Side-chain replacements in a minibinder against prefoldin

The surface that the binder covered on prefoldin, here a protein from the fabid group of plants, was formed by helices from the two ends of the target chain. Leucine, isoleucine, valine and phenylalanine side chains made up a long hydrophobic strip, accompanied by arginines and neutral polar groups. The binder, a helical protein of 67 residues, laid its first helix along this strip and added further contacts from its third.

Target sequence: MLIRRCLRLLKFILSPCMQVQTQIRSKETDKKRAFLTMEELKQVPDDTNVYKSIGKTFVLEKKATLMNEQENKFKDSETSITALQSSKEYLEKQIAEVENNLRELLQQDPGLARQIMSMNV

Starting binder sequence: QSLETRNKIVGVNASAILLLIRIGQGMSKDEAYARLSYLEEEARKAGDTFGLEEVEEIRRIVDAAPN

The predicted pose of the binder on its target:
């Protein structure tokens, strides 16, 4: 009965860890997109106005303004990735501690281990 | 939800699981109640209503225990 509750709660801490991993991948994509956009902008003459897509319209912007926006997106993505990686390490440590203690408990009580194996349905 | 809040919610839930494990291993009622009071305060600080519900359920288990 206690063990069933532990397993249910364990699912609640595994999901946030997977969410953090997905968020890291998303921010890595954002960082790559910002980098590639900056590489494209470097090929444009410095005095050129460039069309920027906003929803279903286009607005003229200075190259320097667009470059600065992409530099900021890149830096914000890097900062986010660092914070997300630290959170991931924290969550992984929490999960590992719980799993290790649960494993130790099951080794001391084979009847509980047998009950857990029968709970797959 | 901020990274800090998510970390705190996971921390409370992990501590609740560890508390359940220790109760199963023969933790005294006095120690269990002290840890429940700590976890209740931490869950309340984080705005963690799920954590508060889990603390109450663990308290019921401890109340029913023979220790």
């Amino acid at each position: 009965m206690l063990i069933r509750r532990c397993l249910r709660l364990l699912k609640f801490i595994l999901s946030p860890c997977m969410q953090v991993q997905t968020q890291i991948r998303s921010k890595e994509t954002d960082k790559k997109r910002a980098f590639l956009t900056m590489e494209e902008l470097k090929q444009v003459p410095d005095d050129t106005n460039v069309y920027k897509s906003i929803g279903k319209t286009f607005v003229l912007e200075k190259k320097a303004t667009l470059m600065n926006e992409q530099e900021n997106k890149f830096k914000d993505s890097e900062t986010s990735i660092t914070a997300l990686q630290s959170s991931k390490e924290y969550l992984e440590k929490q999960i590992a501690e719980v799993e290790n203690n649960l494993r130790e408990l099951l080794q001391q009580d084979p009847g509980l281990a047998r009950q857990i194996m029968s709970m797959n349905v | 939800q901020s990274l800090e809040t998510r970390n705190k919610i996971v921390g409370v839930n992990a501590s609740a699981i560890l508390l359940l494990i220790r109760i199963g291993q023969g933790m005294s009622k006095d120690e269990a109640y002290a840890r429940l009071s700590y976890l209740e305060e931490e869950a309340r600080k984080a705005g963690d209503t799920f954590g508060l519900e889990e603390v109450e359920e663990i308290r019921r288990i401890v109340d029913a225990a023979p220790n």

All structures were computed rather than measured, so every effect on binding should be read as a prediction. Each mutant was made from the best design so far and compared with it.

The binder replacements Arg6→Thr + Leu20→Ala + Glu57→Ile lowered predicted affinity greatly. In the starting design, Arg6 on the first helix lay against target Pro16 and hydrogen-bonded to target Gln23. Binder Leu20 covered target Arg5 and Cys6, while Glu57 on the third helix formed a salt bridge with that same arginine. The mutant could not be placed reliably on the target. Shorter side chains and a lost charge pair were plausible causes, but their effects could not be separated.

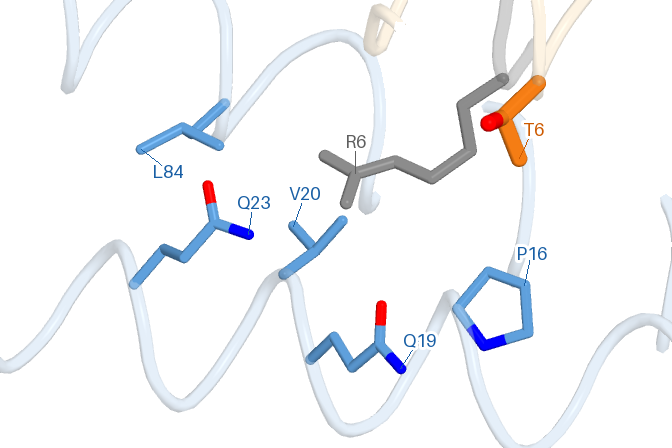
Binder Arg6→Thr is shown near target Pro16, Gln19 and Gln23, with the old side chain in gray, the new one in orange and target residues in blue. Only one of the repeated predictions is pictured each time, with dashes for its possible hydrogen bonds; only those that persist from model to model count as bonds in the text.

The mutant Asn7→Leu ranked lower than the starting design. Binder Asn7 had hydrogen-bonded to target Ser87 and rested against target Tyr90. Leucine is similar in size, but its side chain cannot form hydrogen bonds. The binder adopted a different pose, in which Leu7 only grazed target Asp109 and Gln115, suggesting that the amide had helped to position the first helix.

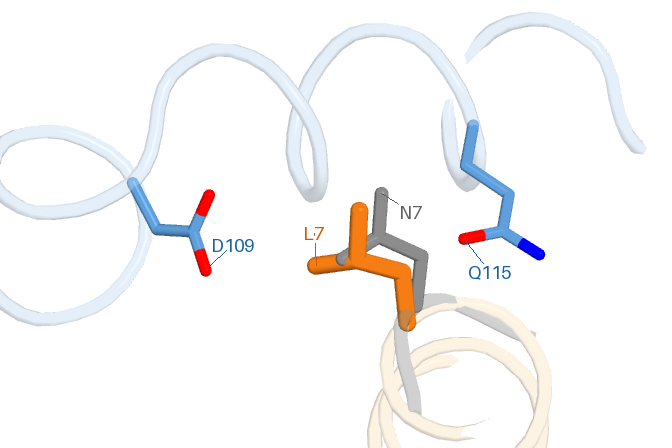
Binder Asn7→Leu is shown with target Asp109 and Gln115, with the old binder laid onto the new pose.

Combining Gly11→Met + Glu54→Met + Ile61→Val was predicted to destabilize the complex severely. Binder Gly11 had made only glancing contact with target Tyr90 and Gln94. On the binder's third helix, Glu54 had paired with target Arg5 and lain against target Leu9, and Ile61 had met target Leu2. No dependable model of the new complex emerged. Crowding at position 11, loss of the salt bridge or reduced hydrophobic contact at position 61 could each have contributed.

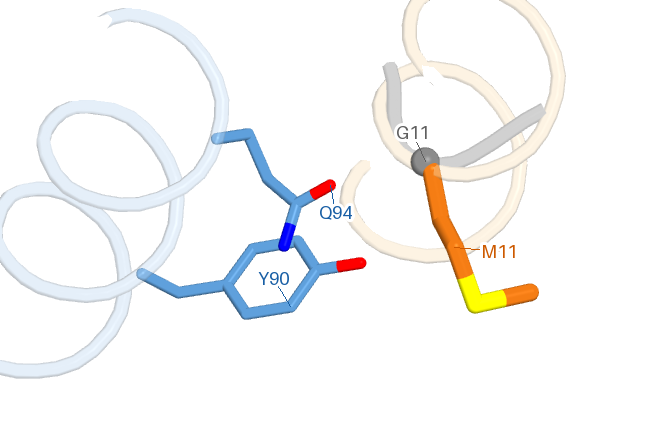
Binder Gly11→Met is shown beside target Tyr90 and Gln94, with the mutant laid onto the earlier pose.

With Arg6→Thr + Gly11→Ala + Glu57→Ile, predicted affinity was much lower, and the binding geometry was uncertain. This mutant kept binder Leu20 but again removed the arginine that reached target Gln23 and one of the glutamates that paired with target Arg5. Two large losses sharing these replacements cast suspicion on the pair, although neither was examined alone and the added methyl group at position 11 may also have mattered.

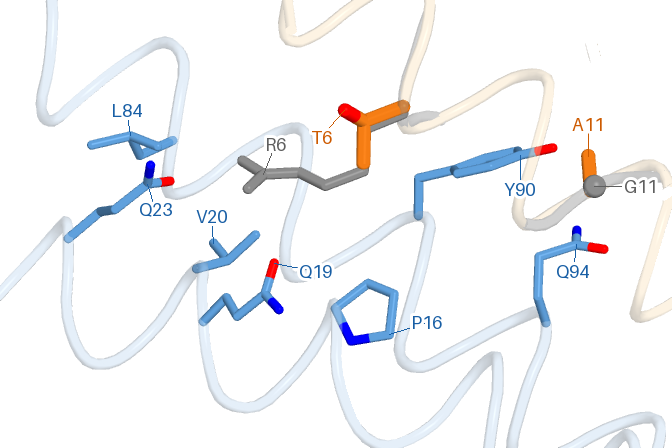
Binder Gly11→Ala and Arg6→Thr are superimposed on the earlier pose, with target residues including Pro16, Gln23, Tyr90 and Gln94.

The single replacement Gln25→Thr was expected to hurt binding. Both side chains, located late in the binder's first helix, only brushed target Leu105 and Gln108, and binder Glu54 even gained a salt bridge to target Arg8. The contacts therefore did not explain the loss. One possibility was that threonine, which branches at its β-carbon, suited the helix less well than glutamine.

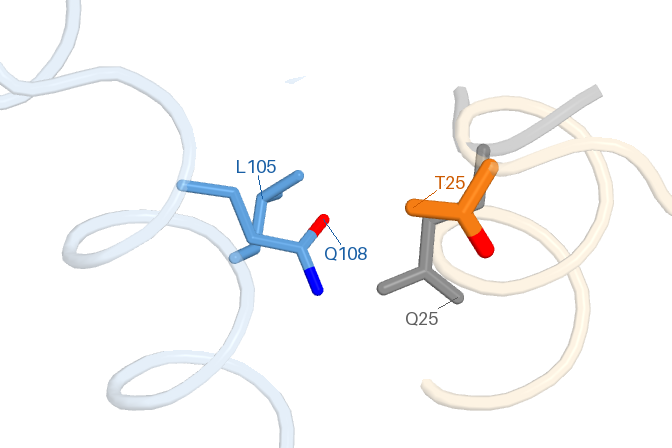
Binder Gln25→Thr is shown next to target Leu105 and Gln108.

The mutant Ile17→Leu had higher predicted affinity and became the best design so far. Binder position 17 sat in the heart of the hydrophobic strip, where both isomers touched target Cys6, Leu9, Leu10 and Val98. The new contacts appeared nearby: binder Ile9 met target Phe12, and binder Asn13 met target Leu9 and Phe12. Moving the branch one carbon away from the backbone preserves hydrophobic volume while changing its shape, and in this design it may have let the helix settle more closely.

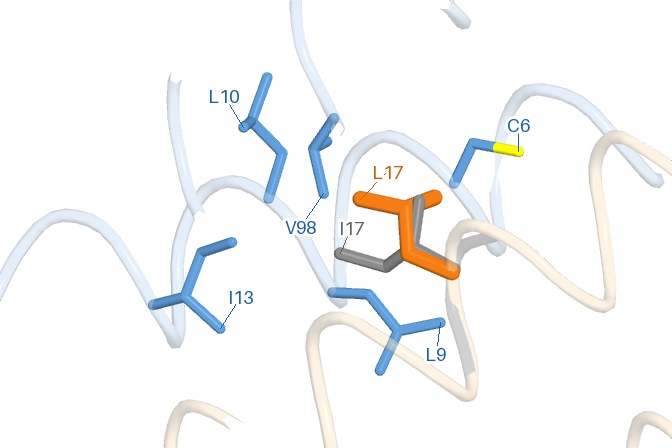
Binder Ile17→Leu is shown among target Cys6, Leu9, Leu10, Ile13 and Val98.

Introducing Val10→Trp into the Leu17 design left predicted affinity about the same, and valine was retained. Binder Val10 had fitted among target Ile13, Pro16 and Leu91. With tryptophan, the binder took another pose and the indole lay against target Met1. The large ring may have been unable to fit the original site, so the similar ranking was no evidence that the two side chains did the same job.

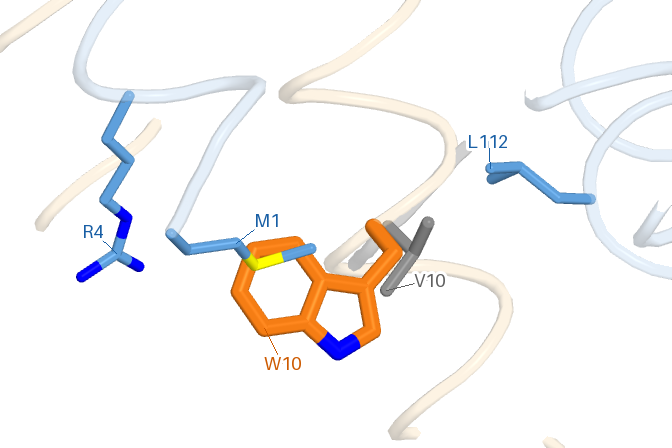
Binder Val10→Trp is shown with target Met1, Arg4 and Leu112, with the old binder laid onto the new pose.

Predicted affinity fell with Asn7→Glu. Like the asparagine, binder Glu7 hydrogen-bonded to target Ser87 and lay against target Ser87 and Tyr90, so no lost contact accounted for the result. A carboxylate costs more to withdraw from water than a neutral amide, which may have been a disadvantage beside these uncharged partners.

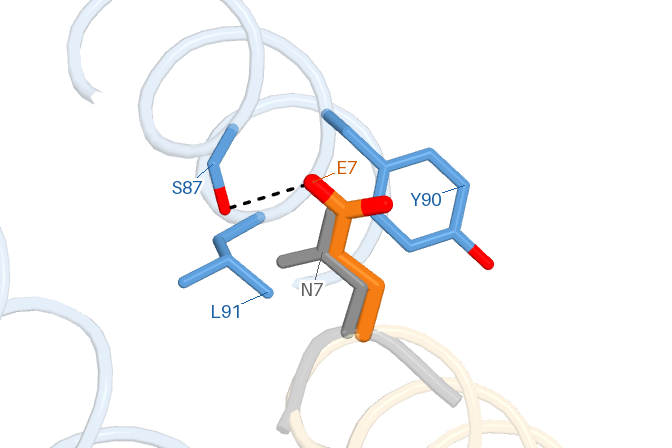
Binder Asn7→Glu is shown beside target Ser87, Tyr90 and Leu91.

The mutant Ala16→Val + Ile21→Val + Glu54→Trp ranked far below the best design so far. Binder Ala16 had touched target Leu9, and binder Ile21 had reached target Asn101, Leu102 and Leu105. In the Leu17 design, Glu54 formed salt bridges with both Arg5 and Arg8 of the target, which tryptophan could not reproduce. The valines also added β-branching at one site and shortened the side chain at another. Without a trustworthy pose, the loss could not be assigned among these changes.

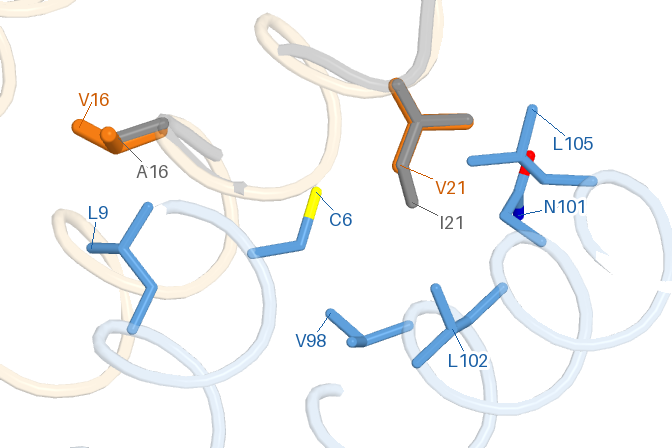
Binder Ile21→Val and Ala16→Val are superimposed on the earlier pose, with target residues including Leu9, Asn101, Leu102 and Leu105.

Together, Leu3→Phe + Asn7→Val + Asn13→Tyr were expected to hurt binding badly. All three lay in the early part of the binder's first helix, where Leu3 had contacted target Ala83 and Leu84, Asn7 had bonded to target Ser87, and Asn13 had rested on target Leu9 and Phe12. The mutant's placement was unresolved. Adding two aromatic rings while removing a hydrogen bond may have spoiled the fit of this stretch.

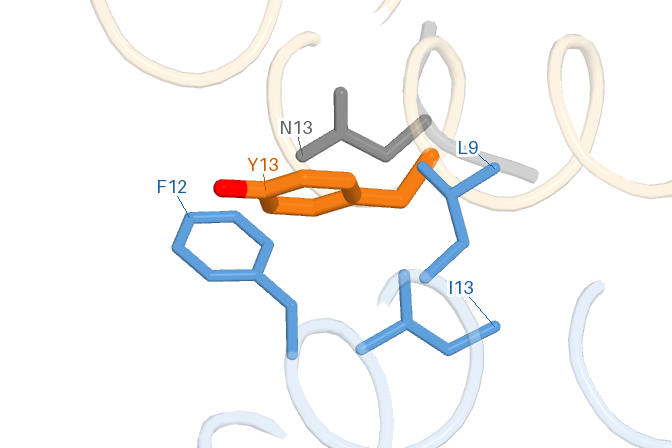
Binder Asn13→Tyr is shown with target Leu9, Phe12 and Ile13, with the mutant laid onto the earlier pose.

For Arg6→Val + Ala14→Ile + Leu20→Tyr, the prediction was a much less stable complex. Valine could not supply the hydrogen bond from binder Arg6 to target Gln23. The other replacements added bulk where binder Ala14 had skimmed target Ile13, Gln94 and Val98, and where binder Leu20 had covered target Leu2, Arg5 and Cys6. No convincing arrangement was obtained. Loss of Arg6 had again accompanied a large drop, though again in the company of other changes.

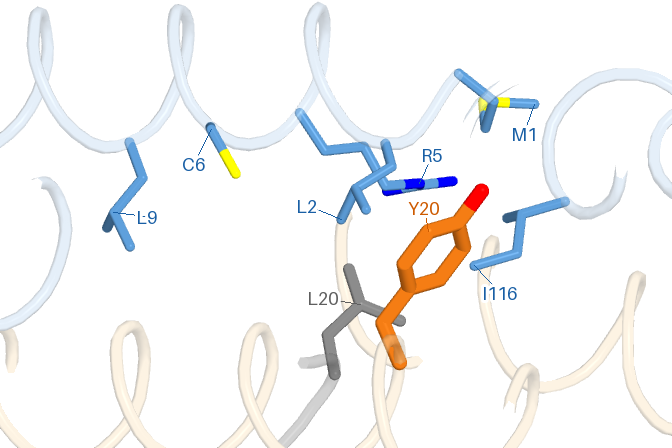
Binder Leu20→Tyr is shown among target residues including Leu2, Arg5, Cys6 and Leu9.

On its own, Phe50→Tyr lowered predicted affinity sharply. Phe50, on the binder's third helix, had rested against target Arg8 and Phe12. Tyrosine adds only a hydroxyl group, yet the binder no longer had a well-defined position. The site may have offered that group neither enough room nor a hydrogen-bond partner to compensate for leaving water.

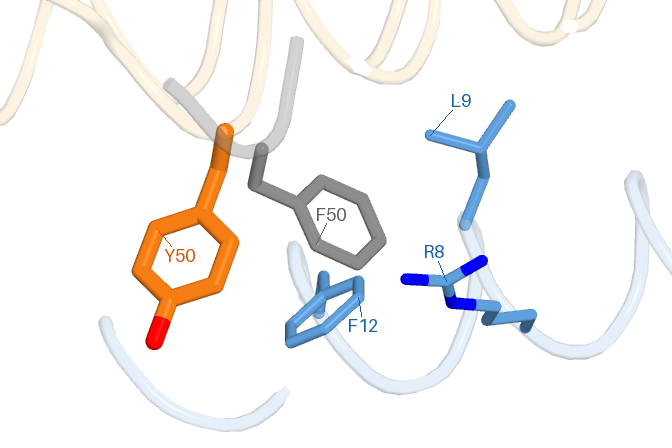
Binder Phe50→Tyr is shown with target Arg8, Leu9 and Phe12.

At the same position, Phe50→Asn ranked far lower than the best design so far. A small amide could not provide the broad surface that the ring had presented to target Arg8 and Phe12, and this complex too could not be modeled with confidence. Taken with the tyrosine result, this suggested that the site favored a large side chain with no polar group.

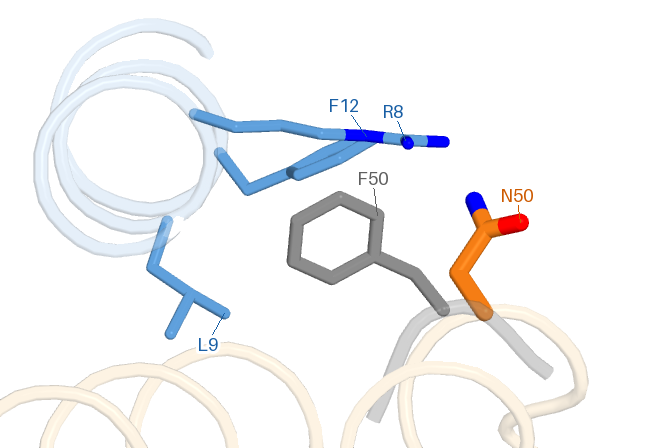
Binder Phe50→Asn is shown with target Arg8, Leu9 and Phe12.

The replacement Asp48→Val was predicted to destabilize the complex strongly. Asp48 lay in a binder loop just before the third helix and scarcely reached target Phe12, while valine made no persistent target contact. Elsewhere, binder Ile9 and Asn13 both lost contact with target Phe12, although binder Arg6 gained one with target Val20. Aspartate often supports turns and helix starts by accepting backbone hydrogen bonds, so it may have acted indirectly, holding the binder in shape around the target's aromatic ring.

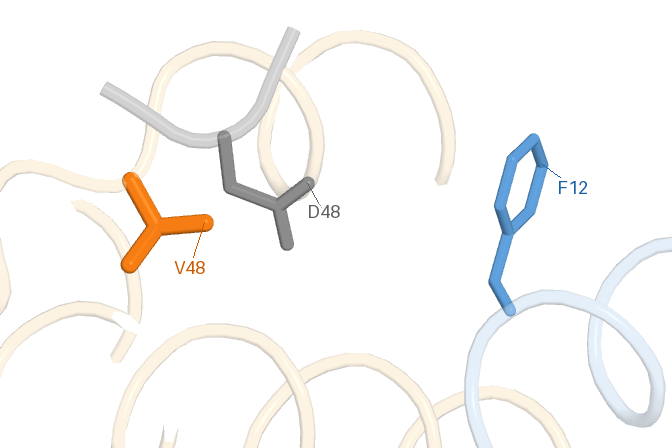
Binder Asp48→Val is shown near target Phe12.

Predicted affinity for Asn7→Tyr + Gly11→Tyr + Ala14→Met was far lower. These small binder residues had faced the region around target Ser87, Tyr90 and Gln94, and with larger ones the binder moved. Binder Tyr7 hydrogen-bonded to target Gln115 and the backbone of target Leu112, while binder Tyr11 lay against target Leu112, Gln115, Ile116 and Met119. Binder Met14 found a hydrophobic cluster that included target Ile3, Leu102 and Leu105. These contacts apparently did not make up for leaving the original arrangement.

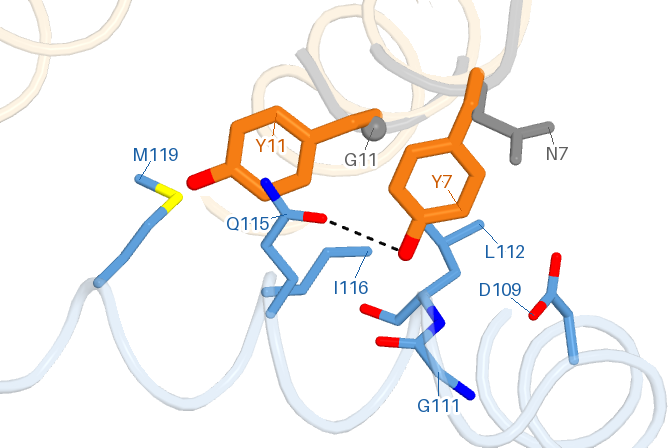
Binder Asn7→Tyr and Gly11→Tyr are shown near target Leu112, Gln115, Ile116 and Met119, with the old binder laid onto the new pose.

When Asn7→Leu was made in the Leu17 design, the mutant ranked much lower. The group that hydrogen-bonded to target Ser87 was again removed, and this time no reliable pose was found. Since leucine lacked the bond and glutamate kept it but added length and charge, a compact, neutral polar side chain seemed the best match for binder position 7.

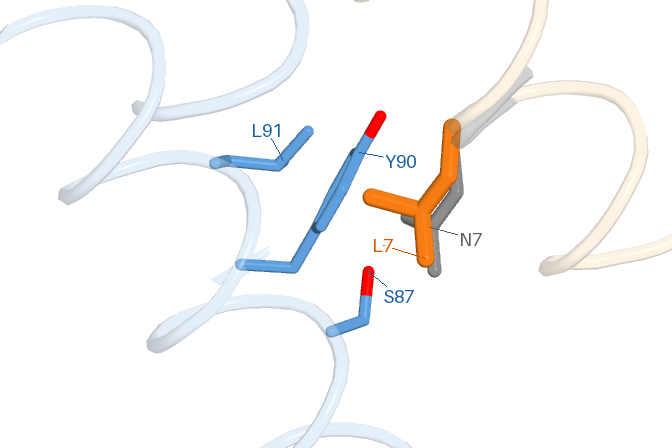
Binder Asn7→Leu is shown with target Ser87, Tyr90 and Leu91, with the mutant laid onto the earlier pose.

The replacement Gly24→Tyr was predicted to stabilize the complex greatly, and it was carried forward with Leu17. Lacking a side chain, binder Gly24 had hardly reached target Leu2. Tyrosine extended from the first helix to target Leu2, Leu105, Asp109 and Leu112, and it hydrogen-bonded to the aspartate. The gain probably came from filling vacant space against hydrophobic residues from both ends of the target chain. Replacing a flexible glycine may also have steadied the helix.

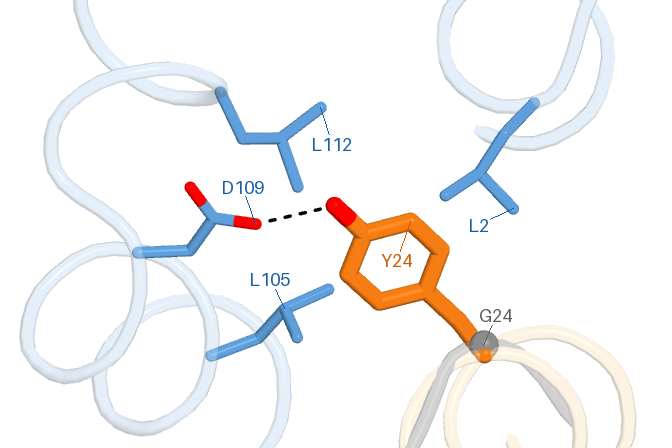
Binder Gly24→Tyr is shown among target Leu2, Leu105, Asp109 and Leu112.

Applied to that design, Ala16→Leu + Leu17→Ile + Tyr24→Met was expected to help binding, and all three replacements were kept. Binder Leu16 offered a larger hydrophobic group to target Leu9, and the restored Ile17 still touched target Cys6, Leu9, Leu10 and Val98. Binder Met24 gave up the contacts with target Asp109 and Leu112, including the hydrogen bond, and lay against target Leu2, Ile3 and Leu105. Binder Ile23 gained contact with target Leu2 and binder Ile61 with target Leu2 and Arg5, while binder Ile9 left target Phe12. Closer packing around the target's amino terminus may have outweighed the losses, but no single replacement could be credited.

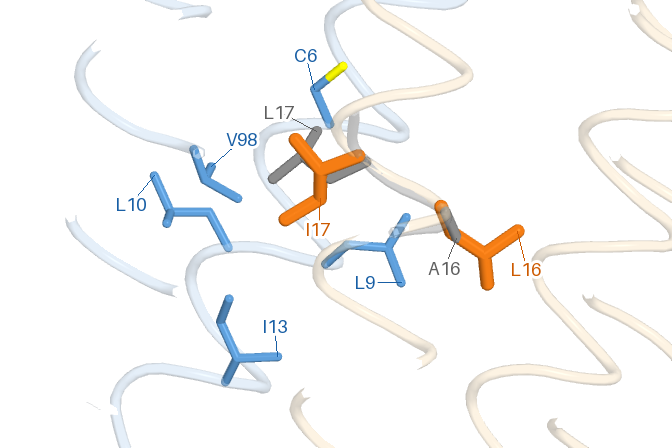
Binder Leu17→Ile and Ala16→Leu are shown with target Cys6, Leu9, Leu10, Ile13 and Val98.

With Leu20→Ala, predicted affinity was essentially unchanged, and the leucine stayed. Binder Leu20 had covered target Leu2, Arg5 and Cys6, whereas alanine made only faint contact with target Leu2 and Cys6. Binder Ile58, however, now met target Leu2 and Arg5, and may have compensated for the missing bulk.

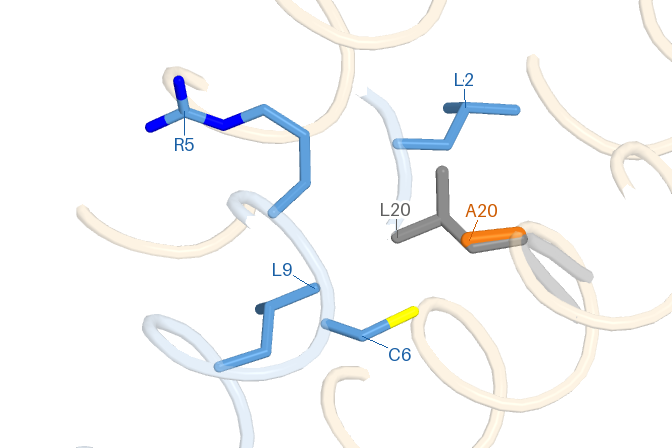
Binder Leu20→Ala is shown with target Leu2, Arg5, Cys6 and Leu9.

The best design overall was the one produced by Ala16→Leu + Leu17→Ile + Tyr24→Met. Because position 17 had returned to isoleucine, it differed from the start only by Ala16→Leu + Gly24→Met. It ranked far higher than the starting design, and its interface was modeled with confidence.

Final binder sequence: QSLETRNKIVGVNASLILLLIRIMQGMSKDEAYARLSYLEEEARKAGDTFGLEEVEEIRRIVDAAPN

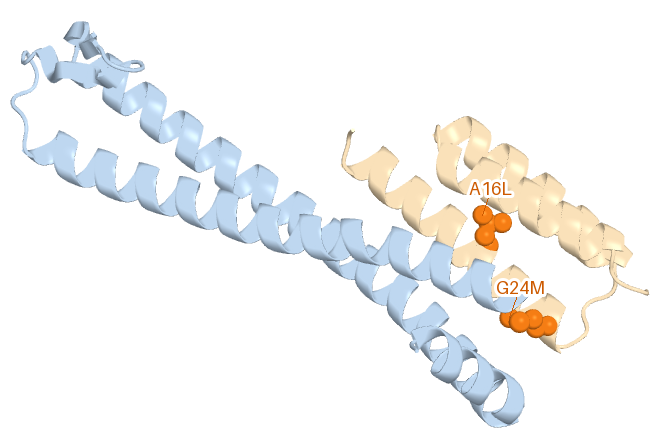
The whole final complex is shown with the target in pale blue, the binder in pale orange and the side chains from Ala16→Leu and Gly24→Met as orange spheres.

The predictions favored a binder that matched the target's hydrophobic strip with aliphatic side chains along its first helix: Leu3, Val10, Leu16, isoleucine or leucine at 17, Leu18 and Ile21. The clearest gain came from a large, mostly nonpolar side chain at binder position 24, where tyrosine and methionine both reached target Leu2 and Leu105. Position 20 tolerated alanine in the final design. Around this core, the favored designs kept binder Phe50 against target Phe12, Asp48 in the preceding binder loop and glutamine at position 25. They also kept hydrogen bonds from binder Arg6, Asn7 and Arg22 to target Gln23, Ser87 and Asn101, respectively, and placed acidic side chains at binder positions 54 and 57 near target Arg5 and Arg8.

The predictions argued against tyrosine or asparagine at binder position 50, valine at 48, threonine at 25, and leucine or glutamate at 7. They also disfavored combinations that removed the charges at 6, 54 or 57, or that added several large side chains between positions 3 and 14. Extra bulk was favored where it filled open space and left the original pose and its polar contacts largely intact.